Researcher: The target is a helix-hairpin-helix domain-containing protein from the FCB group.

Target sequence: MNFLRVGLFALALSVAACGGSGGSYDSSADGEVAPADVVSTQGEGLLDANTAAEQTLHEATGDTVATHLVAHRPFASLGELFASLAAEIGEEAAEEILKTVFIPVEVNSASDEDILAIPGVGSRMLHEFKEYRPYENMAQFEREIGKYVDDEELARLVKYVTL

Starting minibinder: DEEDEEDDRAEFFEYFQRIKREQAAAMEREAEGLSGKEKEKLLFRLTVPLFFAARREFKQLMREARAAAQ

A model of the two together, with the target as the first chain:
């Protein structure tokens, strides 16, 4: 317990020192899977927790979750978003919310916690995400991660990530 | 190793609520002199690292408990 308390405050300072960076839109709203490094489907079908309209969040996540999101945004990362939800509603429910709401995950620099916050990603996929760093483009990400998941799962994962 | 993680989400939630209660005085001291939204923002910002540290500790405690029971 005491080491946890000390470790937490040190971790909090580290998180604060990293500073948040805003997500940015990558392009496509038409639902296409990116077959090469030129086009990305990042964010397709997902709501950015930091920028989505309040009414849209309420309709998608219900009043309790949406009120939490609006009160505490901007979130610095998907890991921060996950932990903030899970602290209040539990990890299972938080994972379910993150099937609809997200923060973009930069594959080359994301923390372990950010990668693990992607719904369905556990310790095995975390290892694989990190093994092929640095990624030069999305085609490389798709090629390397596609070894471990089917095409539909790969298309889903691509929606959460950016370079 | 991963089996404990699959079944422990409800137990971890209760563990984390206890951790939050134990840390409440320390978090209030960190927020001393702040009020309103500034205090709320700081307390929120402290909760995230606490969550992840607690998750790592809980996982270790479950491994130790399982090992001791065998």
């Amino acid at each position: 317990m005491n080491f946890l308390r000390v470790g937490l405050f040190a971790l909090a300072l580290s998180v604060a020192a990293c500073g948040g960076s805003g997500g940015s839109y990558d392009s496509s709203a038409d639902g296409e899977v990116a077959p090469a490094d030129v086009v990305s489907t990042q964010g397709e079908g997902l709501l950015d927790a930091n920028t989505a309209a309040e009414q849209t969040l309420h309709e998608a996540t219900g009043d309790t979750v949406a009120t939490h999101l609006v009160a505490h945004r901007p979130f610095a990362s998907l890991g921060e978003l996950f932990a903030s939800l899970a602290a209040e509603i539990g990890e299972e429910a938080a994972e379910e919310i993150l099937k609809t709401v997200f923060i973009p995950v930069e594959v080359n620099s994301a923390s372990d916690e950010d990668i693990l916050a992607i719904p369905g990603v556990g310790s095995r996929m975390l290892h694989e995400f990190k093994e092929y760093r640095p990624y030069e483009n999305m085609a490389q990400f798709e090629r390397e991660i596609g070894k471990y998941v089917d095409d539909e799962e790969l298309a889903r994962l691509v929606k959460y990530v950016t370079l | 190793d991963e089996e404990d993680e699959e079944d422990d989400r409800a137990e971890f939630f209760e563990y984390f609520q206890r951790i939050k209660r134990e840390q409440a005085a320390a978090m209030e001291r960190e927020a001393e002199g702040l009020s309103g939204k500034e205090k709320e923002k700081l307390l929120f910002r402290l909760t995230v690292p606490l969550f992840f540290a607690a998750r790592r500790e809980f996982k270790q405690l479950m491994r130790e408990a399982r090992a001791a029971a065998q």

Modeller: The structures are computed rather than measured, so every effect on binding is a prediction.

Researcher: What does K20→R + E22→R do in the binder's first helix?

Modeller: It comes out ahead in the prediction, and both changes carry forward. Binder K20 only grazes target A87 and E88, whereas arginine hydrogen-bonds to the A87 backbone and forms a salt bridge with E88. Its broad guanidinium group suits a carbonyl and a carboxylate lying close together. The binder shifts, and position 22 gives up its salt bridge to target R5. R20 looks like the source of the gain, though it isn't tested alone.

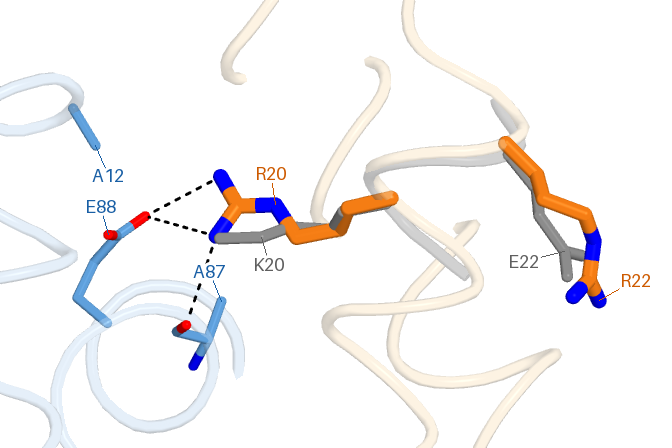
K20→R + E22→R near target A12, A87 and E88, with the old binder laid onto the new pose, old side chains gray, new ones orange and target residues blue. Throughout, dashed lines are the polar contacts of just the one model drawn; a bond that most other predictions lack is treated as absent in the text.

Researcher: With those arginines in place, how does F13→I + V48→T fare?

Modeller: Predicted affinity is much lower. Binder F13 rests against target E88 and G90, and V48, in the second helix, against target E80 and A83. Isoleucine replaces a flat ring with a branched chain, while threonine puts a hydroxyl into a snug contact. The variant has no reliable placement on the target, and either change could be responsible.

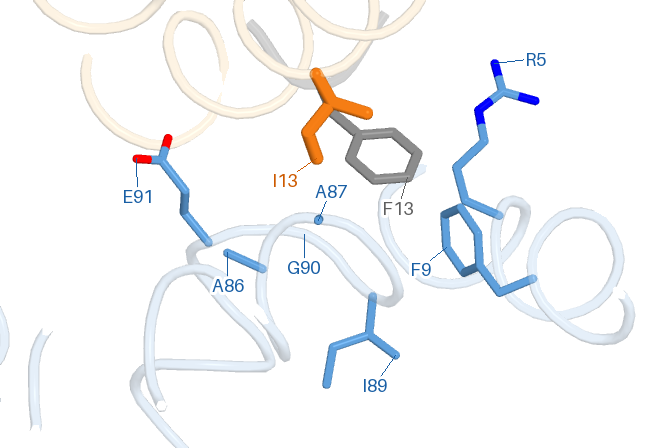
F13→I overlaid on the earlier pose, near target A86, A87, I89 and G90.

Researcher: What about F52→W + K59→R in the second helix?

Modeller: The calculation favors it, making it the best design so far. Binder F52 touches target G79, A83 and E113. Tryptophan keeps those contacts, reaches F82 and hydrogen-bonds to the G79 backbone, something phenylalanine's ring cannot do. In the adjusted pose, binder R59 also pairs with target E91, where lysine has no lasting contact. Both changes may contribute.

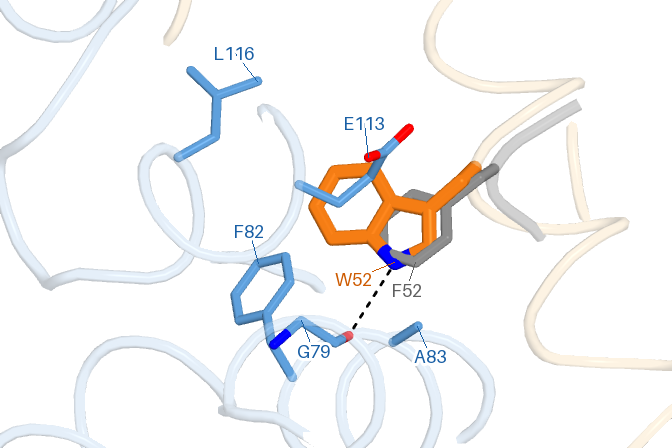
F52→W among target G79, F82, A83, E113 and L116.

Researcher: And E2→S + R9→L, near the binder's N-terminus?

Modeller: That is expected to reduce affinity, so neither change stays. Binder R9 lies against target E91 and forms a salt bridge with E95. Leucine keeps the E91 contact but has no charge to offer E95. Binder position 2 loses only a glancing contact with target R124, so the missing bridge is the likelier cost.

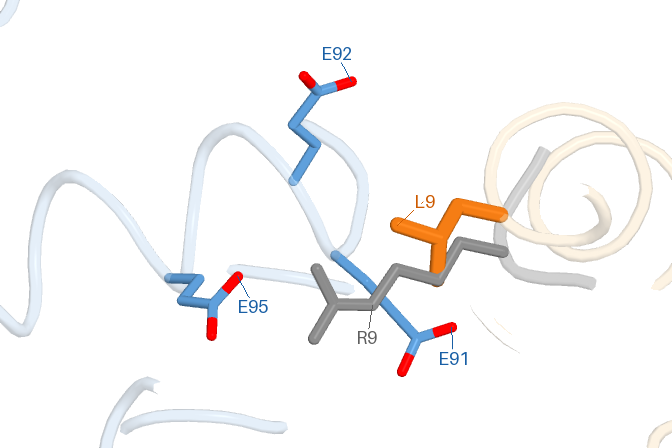
R9→L beside target E91, E92 and E95.

Researcher: How does F16→Y + R20→I compare with the best design so far?

Modeller: It comes out far behind in the prediction. Binder F16 covers target A87, while R20 bonds to that residue's backbone and to E88. Isoleucine can make neither polar interaction, and tyrosine adds a hydroxyl that needs room and a partner. No dependable complex emerges, perhaps because both changes disturb the same small patch.

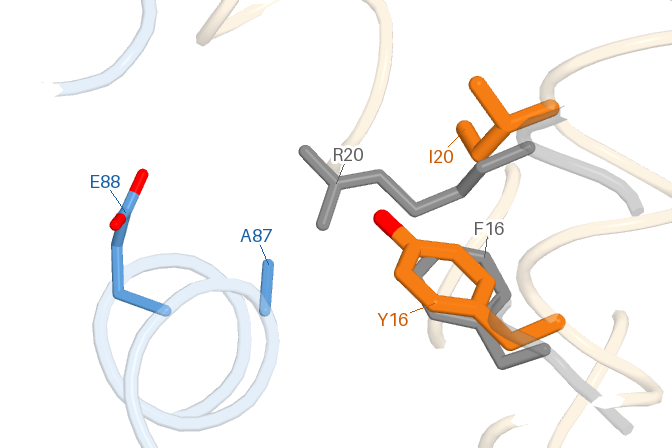
F16→Y + R20→I beside target A87 and E88.

Researcher: Suppose the binder takes R20→E + R55→Q.

Modeller: The calculation strongly disfavors that. Binder R20 and R55 pair with target E88 and E91, respectively. Glutamate at 20 would face a like charge, and neutral glutamine at 55 cannot form a salt bridge. The binder finds no convincing position, which fits an acidic surface needing positive partners.

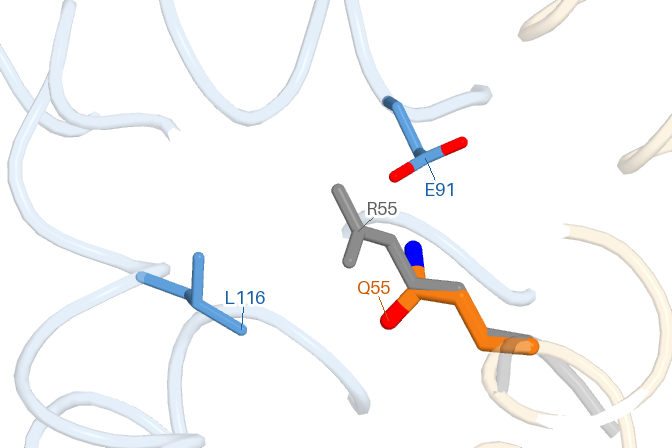
R55→Q overlaid on the earlier pose, near target E91 and L116.

Researcher: What happens with R9→G + F12→L?

Modeller: A large drop in affinity is predicted. Binder L12 actually sits closer against target E91 than F12 does. Glycine at 9, however, loses arginine's contact with E91 and its bridge to E95, merely brushing target E92. The pose moves, and binder R20 loses its hydrogen bond to target A87. Glycine's flexibility may also loosen the first helix.

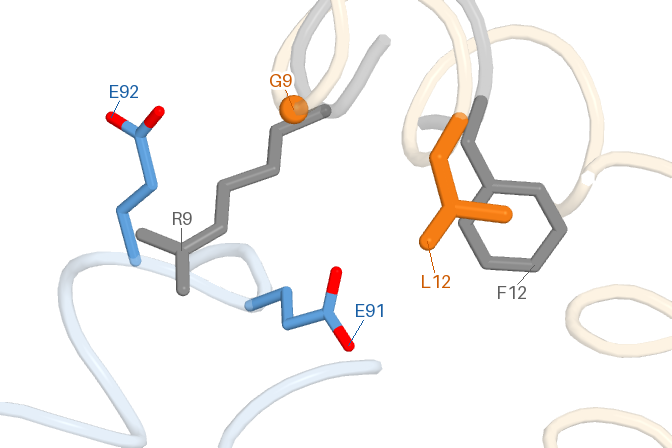
R9→G + F12→L near target E91 and E92, with the old binder laid onto the new pose.

Researcher: And F13→I + F16→M?

Modeller: This pair is expected to reduce affinity sharply. The two binder rings, about a helical turn apart, cover target A87, E88 and G90. Both replacements are hydrophobic, yet the model cannot place the variant with confidence, so shape may matter here. F13→I has now appeared in two poor variants, but always with another change.

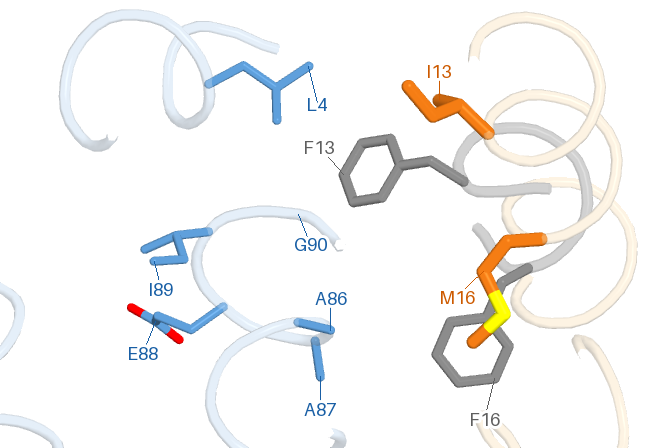
F13→I + F16→M near target A86, A87, E88, I89 and G90.

Researcher: What does F13→A + F44→Q give?

Modeller: Predicted affinity is about the same, and the best design so far stays. Binder A13 loses the contacts with target E88 and G90, and as the pose shifts, binder F51 leaves target A87. Meanwhile, glutamine at binder position 44 retains phenylalanine's contacts with target H72, F75 and S84, and hydrogen-bonds to E80, S84 and the H72 backbone. Those bonds may offset the losses, or F13 may matter little. Either way, a missing ring alone seems insufficient to explain the isoleucine variants.

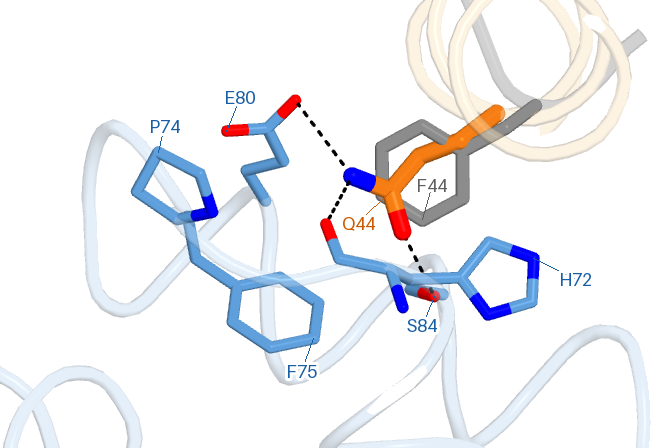
F44→Q among target H72, P74, F75, E80 and S84.

Researcher: How about R55→N + R56→V?

Modeller: It falls well behind in the prediction. These binder arginines form salt bridges with target E91 and E113. Asparagine scarcely reaches E91, and valine makes no lasting contact. The binder moves, also breaking its R59 bridge to target E91 and its V48 contact with target A83. Length and positive charge both seem useful here.

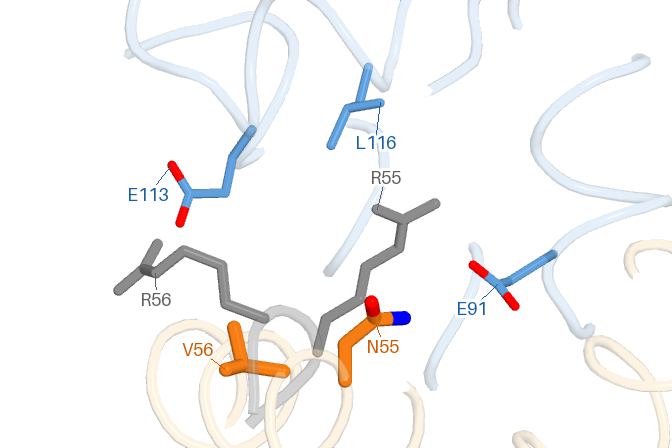
R55→N + R56→V near target E91, E113 and L116.

Researcher: What is the effect of E2→W + Q17→S?

Modeller: Affinity is predicted to be much lower. Binder position 2 trades its faint contact with target R124 for tryptophan resting on target G120. Binder Q17 hydrogen-bonds to the target's A87 backbone, and the shorter serine does not. In the altered pose, binder F44 loses target E80 and binder R59 loses target E91. The new peripheral contact apparently cannot make up for these losses.

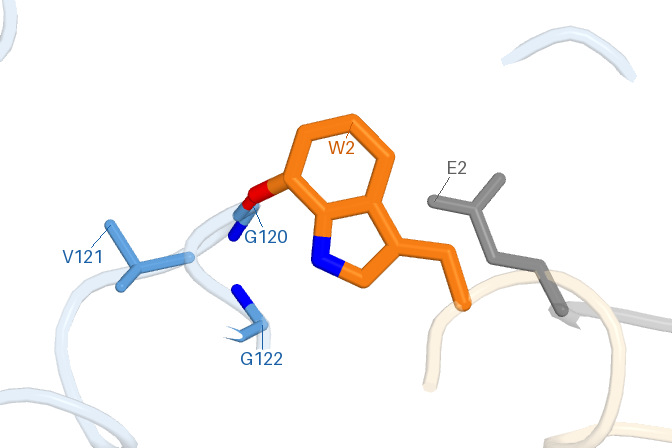
E2→W near target G120, V121 and G122, with the old binder laid onto the new pose.

Researcher: And E2→Q + F16→L?

Modeller: The calculation disfavors it heavily, with no trustworthy binding arrangement. Binder E2 hardly meets target R124, whereas F16 lies directly against target A87. I suspect the leucine, which may cover that small side chain less well than a flat ring. Tyrosine and methionine at 16 also occur in poor variants, though none is isolated.

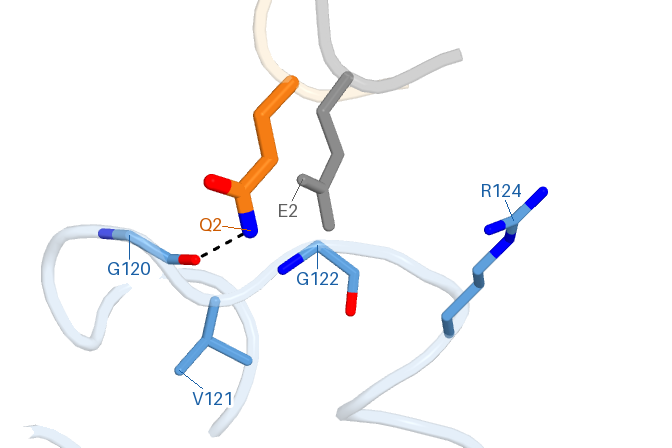
E2→Q near target G120, V121, G122 and R124.

Researcher: Where does R20→K + F51→N land?

Modeller: Far behind in the prediction, and its placement is uncertain. Binder F51 spans target F82, A83, A86, A87 and E91, a largely nonpolar patch that a small, polar asparagine would fill poorly. Lysine probably weakens the bonds to target A87 and E88 too, but the starting binder docks with K20, which points more toward F51→N.

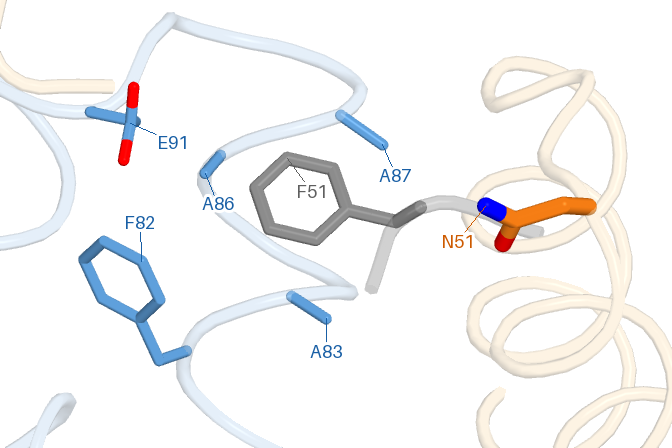
F51→N overlaid on the earlier pose, among target F82, A83, A86, A87 and E91.

Researcher: What if both positions stay aromatic, with F51→Y + W52→F?

Modeller: Predicted affinity is lower. Binder Y51 gains a hydrogen bond to target E91, but both new rings lose touch with target F82, and F52 cannot bond to the target's G79 backbone. The binder shifts: its R9 gains a bridge to E91, its R59 loses one, and its V48 leaves target A83. The new polar contacts seem not to repay the lost fit.

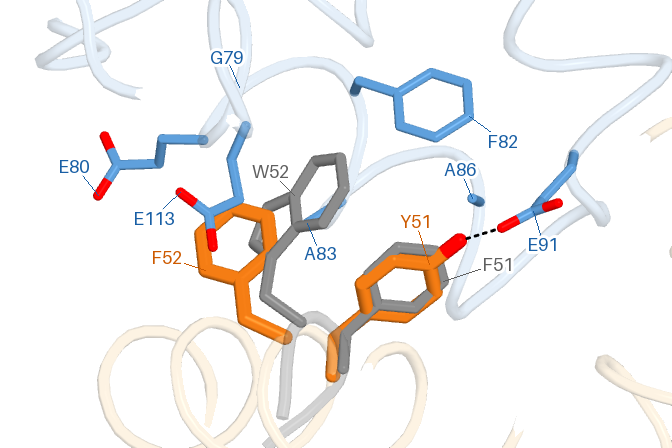
F51→Y + W52→F near target G79, F82, A83, A86, E91 and E113.

Researcher: How does F12→A + F51→E do?

Modeller: It is expected to reduce affinity greatly, and no clear docking position emerges. Binder F12 has only a light contact with target E91 to lose. Glutamate at binder position 51 would put a charge against the target's nonpolar F82 and alanines, close to the like charge of E91, so it is the stronger suspect.

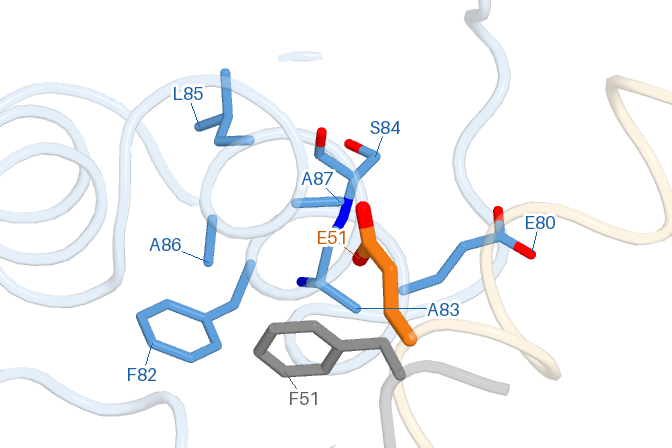
F51→E overlaid on the earlier pose, near target F82, A83, A86 and A87.

Researcher: What about P49→M + A65→E in the second helix?

Modeller: That is expected to enhance affinity, and it becomes the best design so far. Neither original residue has a steady target contact. Binder M49 just grazes target A12, and E65 makes no lasting contact. With the pose adjusted, binder V48 gains target S84, while binder R59 loses its bridge to target E91. These contacts hardly explain the gain. Proline lacks the backbone NH for a helical hydrogen bond, so replacing it may steady the helix.

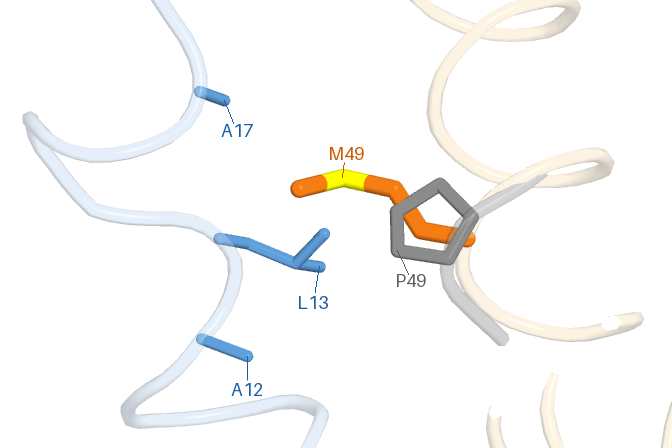
P49→M near target A12, L13 and A17, with the old binder laid onto the new pose.

Researcher: From there, what does E30→M + R45→K do?

Modeller: The prediction is essentially level, so the changes are not kept. Binder K45 preserves arginine's salt bridge to target E80 and also lies against that residue, while binder position 30 has no steady contact either way. Either positive side chain seems adequate at 45.

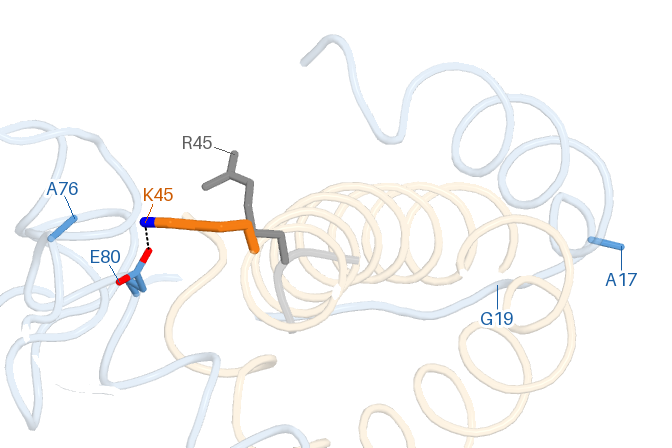
R45→K near target A17, G19, A76 and E80.

Researcher: And R22→E + F44→M?

Modeller: Predicted affinity barely moves, and the best design so far is unchanged. Binder M44 touches the same target residues as phenylalanine: H72, F75, E80 and S84. Binder E22 does not recover its original bridge to target R5. The apparent indifference at 22 supports R20 as the useful half of the first variant.

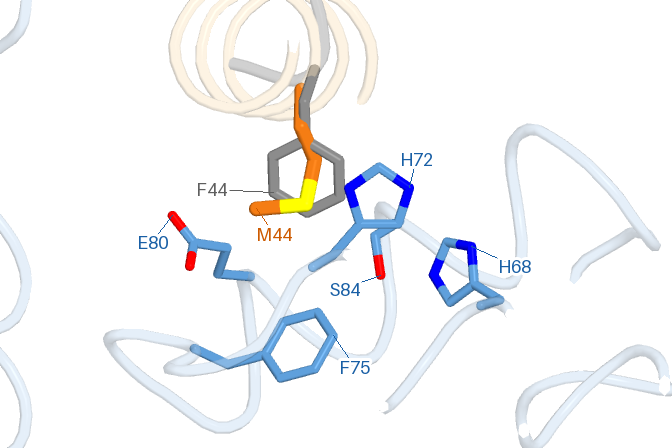
F44→M among target H68, H72, F75, E80 and S84.

Researcher: What does F12→R + R55→N give?

Modeller: It is strongly disfavored by the calculation. Binder F12 leans on target E91, and R55 forms a salt bridge with it. Arginine at 12 might seem a substitute partner, but the variant has no credible pose. Every variant replacing R55 fares badly, although each carries a second change.

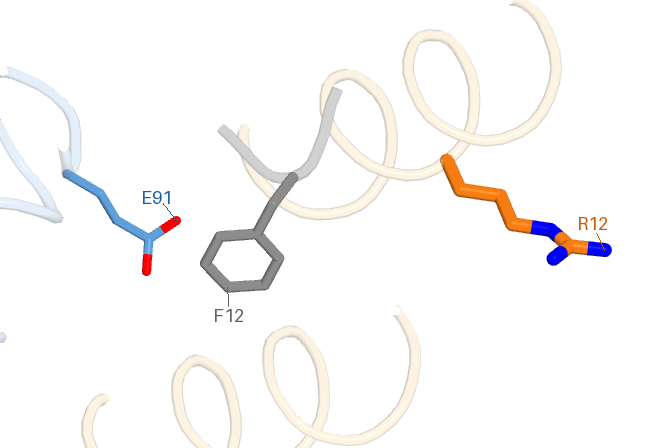
F12→R overlaid on the earlier pose, beside target E91.

Researcher: Which design is best overall?

Modeller: The one carrying K20→R + E22→R + F52→W + K59→R + P49→M + A65→E. It comes out far ahead of the start in the prediction, with a confidently modelled interface.

Its sequence is: DEEDEEDDRAEFFEYFQRIRRRQAAAMEREAEGLSGKEKEKLLFRLTVMLFWAARREFRQLMREERAAAQ

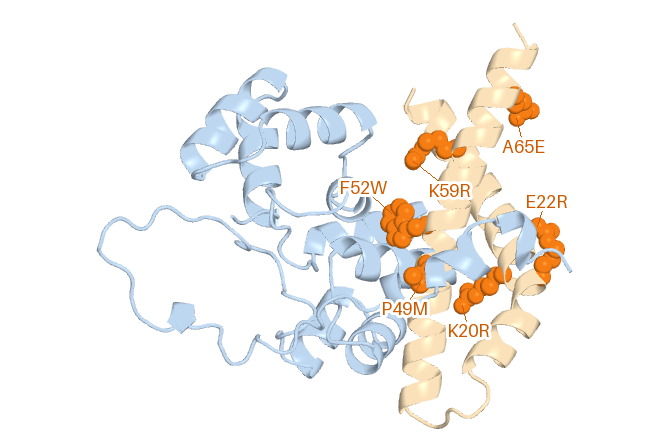
The final complex, with the target pale blue, the binder pale orange and side chains that differ from the start as orange spheres.

Researcher: What does this target want from a binder?

Modeller: The predictions favor aromatic cover for its small helical residues, surrounded by positive charges for its glutamates. Binder F51 and W52 cover the target patch around F82 and A83, with tryptophan also bonding to the G79 backbone and binder V48 fitting alongside. Binder F16, Q17 and R20 converge on target A87, supplying a ring and two long hydrogen-bond donors. Binder R9, R20, R45, R55 and R56 pair with target E95, E88, E80, E91 and E113, respectively.

There is latitude at binder position 44, where methionine and glutamine appear in variants that hold level, and at 45, where lysine serves. Methionine in place of proline at 49 accompanies a predicted gain. The calculations argue against small polar or acidic residues at 51, removing the positive charge at 9, 20, 55 or 56, replacing F16, shortening Q17 or putting isoleucine at 13. Because the changes come in pairs, each of these single-position preferences remains an inference.